Side-chain swaps in a minibinder against UPF0213 protein Spro_0507

The target is the bacterial UPF0213 protein Spro_0507.

Target sequence: MTEILPTWHLYMLRMPSGMLYTGITTDVTRRLAQHQAGKGAKALRGKGQLVLAFHCQAGDRSKALRLEYRVKQLSKTQKERLVSHPPLSLDYLLPDVAVKAG

Starting minibinder sequence: QSFSLSSLSSSERRRILERMRSYVRINLKALSMAARNRRKKERFLEQVVREAVRRFSENGFSEREILRLLISTVEKMNNPDKELFISVVRRRLQ

Modelled complex:
Amino acid sequence: MTEILPTWHLYMLRMPSGMLYTGITTDVTRRLAQHQAGKGAKALRGKGQLVLAFHCQAGDRSKALRLEYRVKQLSKTQKERLVSHPPLSLDYLLPDVAVKAG
Amino acid sequence: QSFSLSSLSSSERRRILERMRSYVRINLKALSMAARNRRKKERFLEQVVREAVRRFSENGFSEREILRLLISTVEKMNNPDKELFISVVRRRLQ
């Protein structure tokens, strides 16, 4: 039996307050629609109109979870830089990947 | 120190514009899946336009350039809310 594993994406949502919410999903469009319908994360309920500000491929589930943790640790300034100057990948945020260039 | 899209390489400029197109497509598709109320759709689309202006002004586009690019981008899309999006953008161009 061959099983096709989905690709995970990391995304950030902009709230009307200007704050950014970080999450992971296999389907960014469907997840955003869930948030807009009030069926997403409890923390986002009643937060107004949520706009997708950032997304990128994050690989398998394990890698995506590691990236989510790292992105949530970033300062607001660092998250805003991802929005305005999106990199090709977020691999540089993972210590194991960053050390192998050498 | 101003930042301008014209000062970027051709590949960087293409990449940024493609990310803008993806941004519009995903937000509009999610809107079409989630919201039914015209007033709620308009409020969401106003935020989509605000975020695009905020983001691409930092990349060197003027607000009018961004608004015109949003219209040209969405006109090529097959989305049930494209005419509503265009109307929201045009109100800001006036």

All structures are computed rather than measured, as is every verdict on whether a swap strengthens, weakens or maintains binding.

1. When p.Ile26Ser and p.Arg43Thr are applied to the starting binder, predicted binding weakens greatly. Ile26, in the binder's first helix, rests against target Leu52 and His55, which the small, polar serine only grazes. Thr43, in the second helix, sits closer to target Gln49 than arginine did, but binder Ala30 and Met33 lose target Ala33. Lost hydrophobic contact is a plausible cause, although the swaps are not separated. The starting design remains the incumbent.

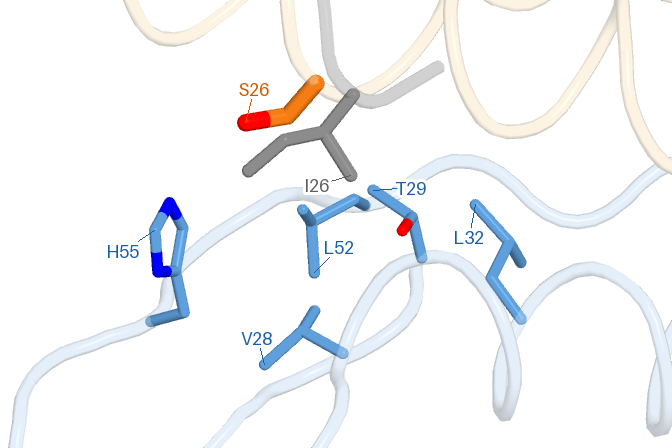
The p.Ile26Ser swap near target Thr29, Leu52 and His55, with the old side chain in gray, the new in orange and target residues in blue. These views use one predicted model apiece and draw its polar contacts as dashes; the discussion ignores those that don't recur across predictions.

2. For p.Tyr23Trp with p.Asn59Val, the computed call is no difference. In the first helix, position 23 trades contact with target Val51 for contact with Leu52 and a hydrogen bond to its backbone. In the second, valine cannot keep asparagine's hydrogen bond to the target Ser84 backbone and leans on His85 instead. Gain and loss may cancel, and neither swap is kept.

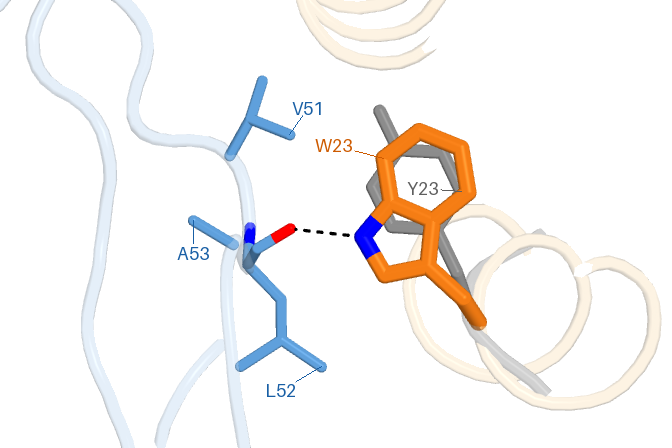
The p.Tyr23Trp swap beside target Val51, Leu52 and Ala53.

3. Introducing p.Lys29Val and p.Phe44Met has a neutral predicted influence on binding. Valine preserves the first helix's contact with target Thr29. In the second helix, Phe44 spans target Gln36, Gln49, Leu50 and Val51, whereas methionine reaches only the glutamines, and binder Val48 also loses target Val51. The aromatic ring thus appears dispensable despite its broad footprint. The incumbent stands.

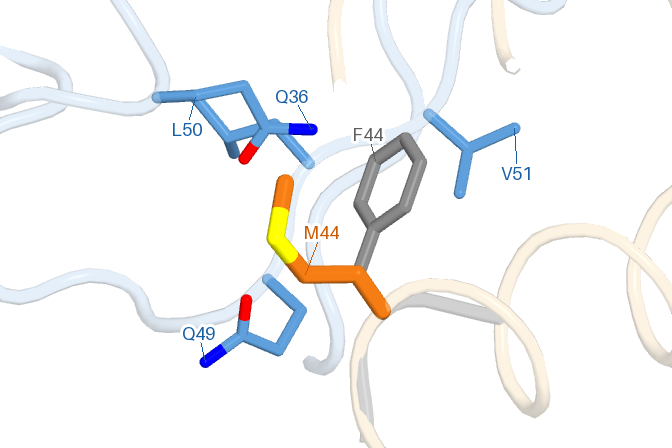
The p.Phe44Met swap among target Gln36, Gln49, Leu50 and Val51.

4. With p.Phe44Gln and p.Gln47Ala in the second helix, binding is expected to strengthen greatly. Gln44 keeps contact with target Gln49 and hydrogen-bonds to the Leu50 backbone, which phenylalanine's ring cannot do. Ala47 settles against target Gln49, which the longer glutamine merely brushed. Binder Arg36 also gains a hydrogen bond to the target Gln36 backbone, and binder Arg55 meets target Val83. A better polar match and closer fit may both contribute. This candidate becomes the incumbent.

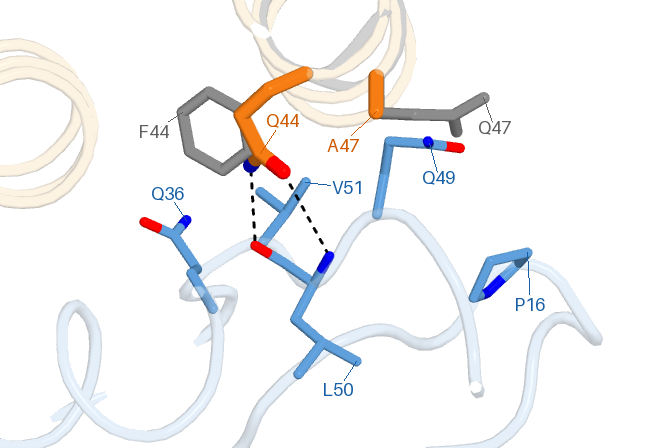
The p.Phe44Gln and p.Gln47Ala swaps near target Gln36, Gln49, Leu50 and Val51.

5. The prediction for p.Ala30Gly with p.Val48Thr is worse binding. Ala30, in the first helix, fits against target Leu32 and Ala33, while Val48, in the second, meets target Val51. Both replacements make only faint contact, and binder Arg36 and Arg55 lose hydrogen bonds to the target backbone. Glycine removes a methyl group and tends to loosen helices, while threonine brings a hydroxyl to a nonpolar contact; either could explain the decline. Both are discarded.

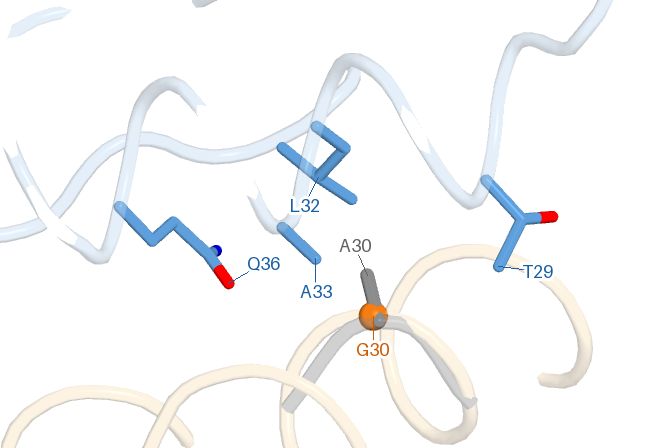
The p.Ala30Gly swap facing target Thr29, Leu32, Ala33 and Gln36.

6. Placing p.Ile26Met and p.Asn27Trp in the first helix neither favors nor disfavors modelled binding. Methionine retains target Leu52 and His55 and exchanges Thr29 for Val28. Tryptophan, whose ring nitrogen is a hydrogen-bond donor, preserves asparagine's bond to the target Leu52 backbone and lies against Val51, while binder Tyr23 shifts from that valine to target Leu52, Ala53 and Phe54. The main interactions survive, and the incumbent is retained.

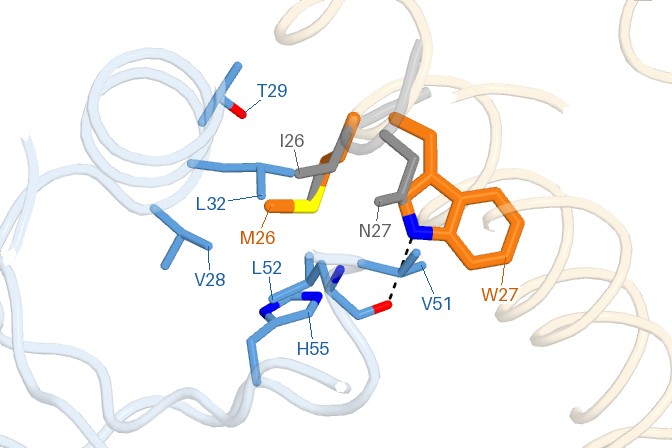
The p.Ile26Met and p.Asn27Trp swaps near target Val28, Val51, Leu52 and His55.

7. When p.Asn27His and p.Arg43Phe are applied, predicted binding persists essentially unchanged. Histidine also maintains the hydrogen bond to the target Leu52 backbone, and adds contact with Leu32 and Val51. Phenylalanine meets target Gln49 as arginine did, suggesting that this contact needs no charge. Losses elsewhere, including binder Val48 against target Val51, may offset the additions. Neither swap is carried forward.

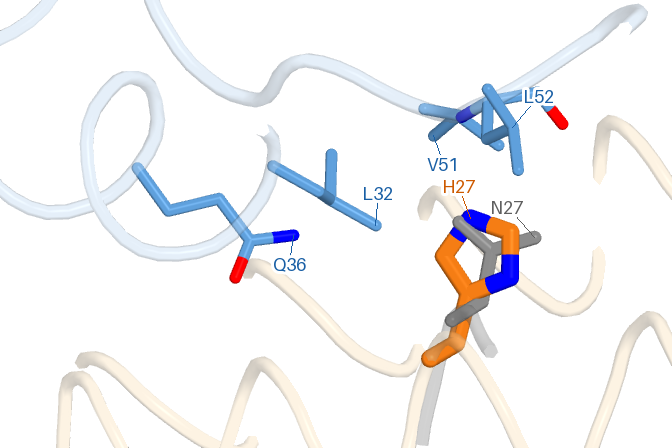
The p.Asn27His swap beside target Leu32, Val51 and Leu52.

8. For p.Ile26Val with p.Arg43Tyr, the modelled verdict is no difference. Valine, one carbon shorter than isoleucine, keeps target Thr29 and Leu52 but no longer reaches His55. Tyrosine takes over the contact with target Gln49. Nonpolar cover of target Leu52 therefore seems more important at binder position 26 than reach to the histidine. The incumbent is unchanged.

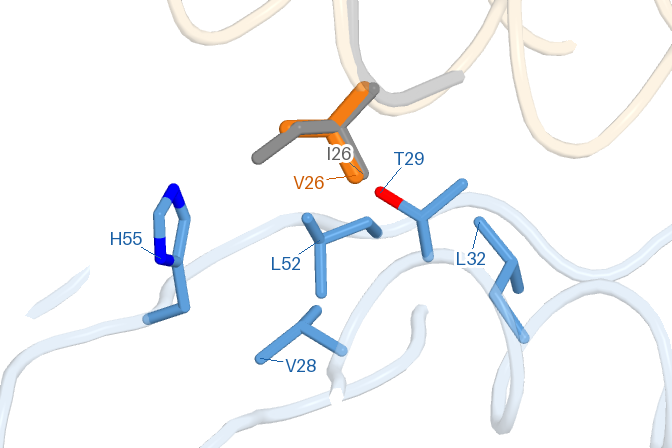
The p.Ile26Val swap near target Thr29, Leu52 and His55.

9. Combining p.Ile26Trp and p.Ala30Arg in the first helix strongly disfavors predicted binding. In the incumbent, Ile26 lies against target Thr29, Leu52 and His55, and Ala30 against Leu32 and Ala33. The candidate cannot be placed reliably on the target, so its contacts offer no explanation. Crowding by two larger side chains one helical turn apart is conceivable, but neither can be singled out. The pair is dropped.

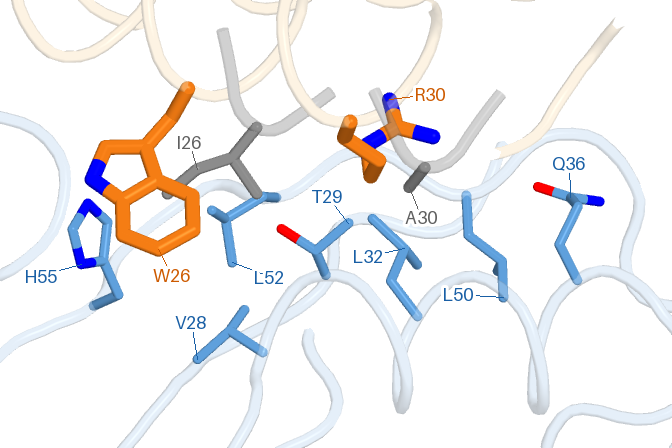
The p.Ile26Trp and p.Ala30Arg swaps with target Thr29, Leu32, Leu52 and His55.

10. With p.Arg36Trp and p.Arg55Gln, binding should strengthen according to the prediction. Trp36, in the loop between the first two helices, stays against target Gln36 but gives up arginine's hydrogen bond to its backbone. Gln55, in the second helix, keeps the hydrogen bond to the target Ala53 backbone and the contact with Val83, while losing the bond to that valine's backbone. These contacts do not explain the gain, though shedding positive charge against a basic target might help. This candidate becomes the incumbent.

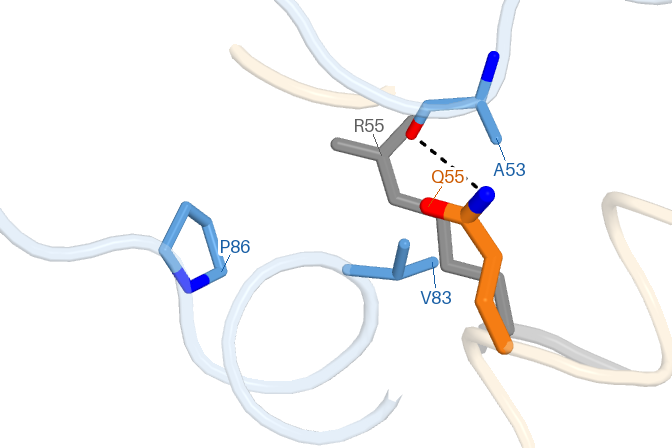
The p.Arg55Gln swap near target Ala53, Val83 and Pro86.

11. The computed call on p.Ile26Tyr with p.Arg43His is a tie. Like methionine earlier, tyrosine retains target Leu52 and His55 and exchanges Thr29 for Val28, so there appears to be room for an aromatic ring at position 26. Histidine only skims target Gln49, as Arg43 now does in the incumbent. Neither swap is adopted.

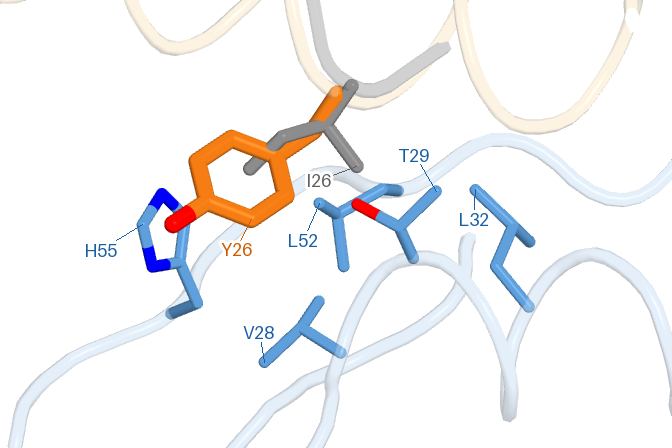
The p.Ile26Tyr swap among target Val28, Thr29, Leu52 and His55.

12. The swaps p.Glu51Asn and p.Glu75Arg are predicted to have a neutral influence on binding. Glu51, in the second helix, forms a salt bridge with target Arg14 and touches Val51 and Ala53. Asparagine substitutes a hydrogen bond to Arg14 and loses Ala53, suggesting that an uncharged polar partner suffices. Position 75, in the third helix, has no lasting target contact with either charge. The incumbent stays.

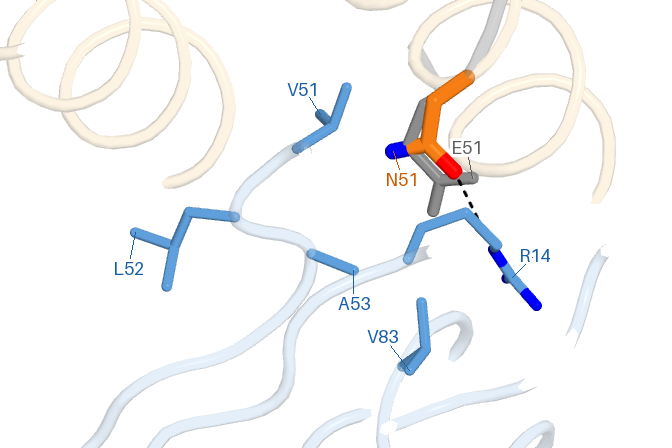
The p.Glu51Asn swap facing target Arg14, Val51 and Ala53.

13. When p.Lys29Asn and p.Glu58Ser are applied, binding is expected to hold steady. Both shorter side chains draw back, Asn29 from target Thr29 and Ser58, in the second helix, from target Ser84. Binder Ile26 also loses target Thr29, while binder Met33 gains target Arg30. The weakened contacts seem to contribute little, and the swaps are set aside.

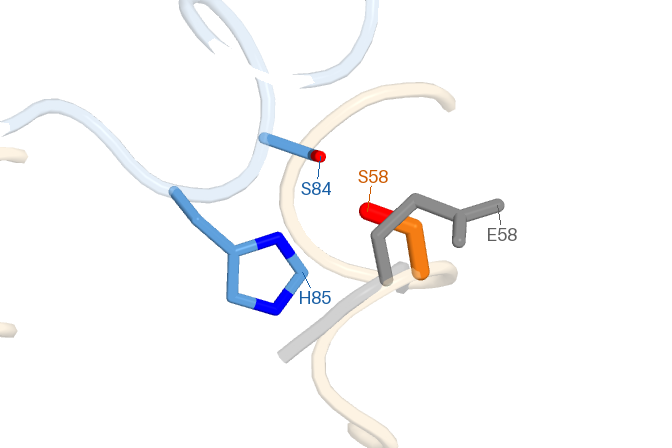
The p.Glu58Ser swap beside target Ser84 and His85.

14. For p.Tyr23Ile with p.Lys29Arg, the predicted result is again no difference. Isoleucine leaves target Val51 for Leu52, Ala53 and Phe54, a nonpolar stretch chemically suited to it. Arginine keeps lysine's charge but makes only glancing contact with target Thr29. Position 23 apparently can use either patch without an aromatic ring. The incumbent remains.

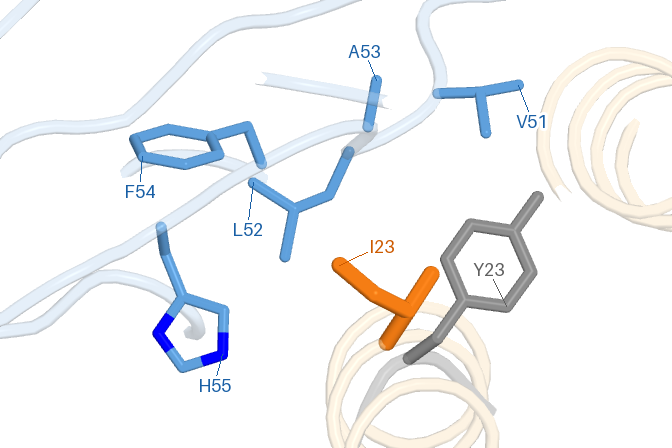
The p.Tyr23Ile swap along target Val51, Leu52, Ala53 and Phe54.

15. Introducing p.Asn27Asp and p.Gln55Thr strongly disfavors computed binding. Aspartate still hydrogen-bonds to the target Leu52 backbone, but it brings a charge to a nonpolar patch and, unlike the other residues tried here, normally has no side-chain donor. Threonine loses the hydrogen bond to the target Ala53 backbone and scarcely reaches Val83. Either swap could be responsible, and new contacts from binder Tyr23 to target Ala53, Phe54 and His55 do not compensate. Both are rejected.

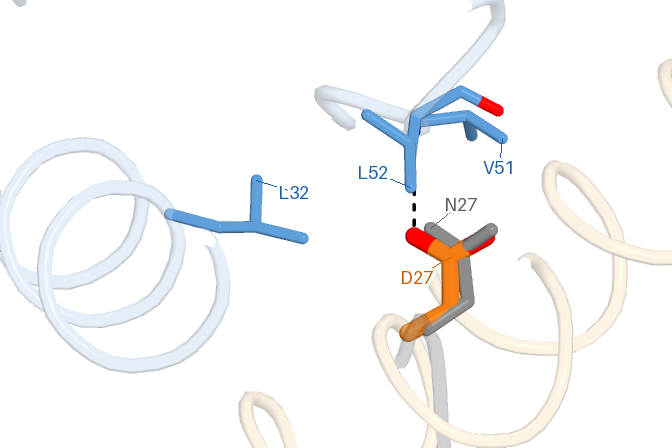
The p.Asn27Asp swap near target Leu32, Val51 and Leu52.

16. With p.Tyr23Phe and p.Lys29Leu, modelled binding stays about level. Phenylalanine rests on target Val51 as tyrosine did, suggesting that the hydroxyl is unnecessary. Leucine makes only slight contact with target Thr29, consistent with the tolerance already seen at binder position 29. Neither swap is kept.

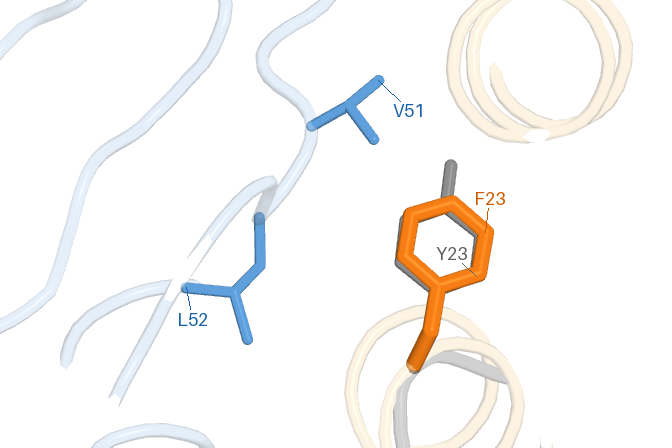
The p.Tyr23Phe swap beside target Val51 and Leu52.

The best design overall is candidate 10, which carries p.Arg36Trp, p.Phe44Gln, p.Gln47Ala and p.Arg55Gln. It is predicted to bind far better than the starting design, and its interface is modelled with confidence.

Final minibinder sequence: QSFSLSSLSSSERRRILERMRSYVRINLKALSMAAWNRRKKERQLEAVVREAVRQFSENGFSEREILRLLISTVEKMNNPDKELFISVVRRRLQ

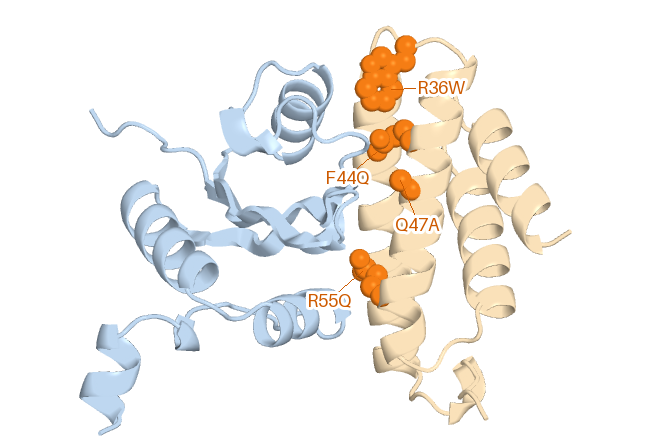
The final complex, with the target in pale blue, the binder in pale orange and side chains that differ from the start as orange spheres.

Against this target, the predictions favor a binder that hydrogen-bonds to the exposed backbone from target Leu50 to Ala53 while covering the nonpolar side chains nearby. Binder Gln44 bonds to target Leu50, Asn27 to Leu52, and Gln55 to Ala53, with histidine or tryptophan also serving at position 27. Binder position 26 suits a side chain that covers target Leu52, such as isoleucine, valine, methionine or tyrosine. Small nonpolar residues fit the close approaches, with binder Ala30 against target Leu32 and Ala33, Ala47 against Gln49, and Val48 against Val51. At the margins, the favored design sets Trp36 against target Gln36 and Glu51 against target Arg14, where asparagine also serves. Binder position 23 accepts varied hydrophobic residues, and positions 29 and 43 appear permissive.

The predictions disfavor candidates with serine at binder position 26, glycine at 30 with threonine at 48, tryptophan at 26 with arginine at 30, or aspartate at 27 with threonine at 55. Because every swap was made with a partner, these preferences are firmer for combinations than for single residues.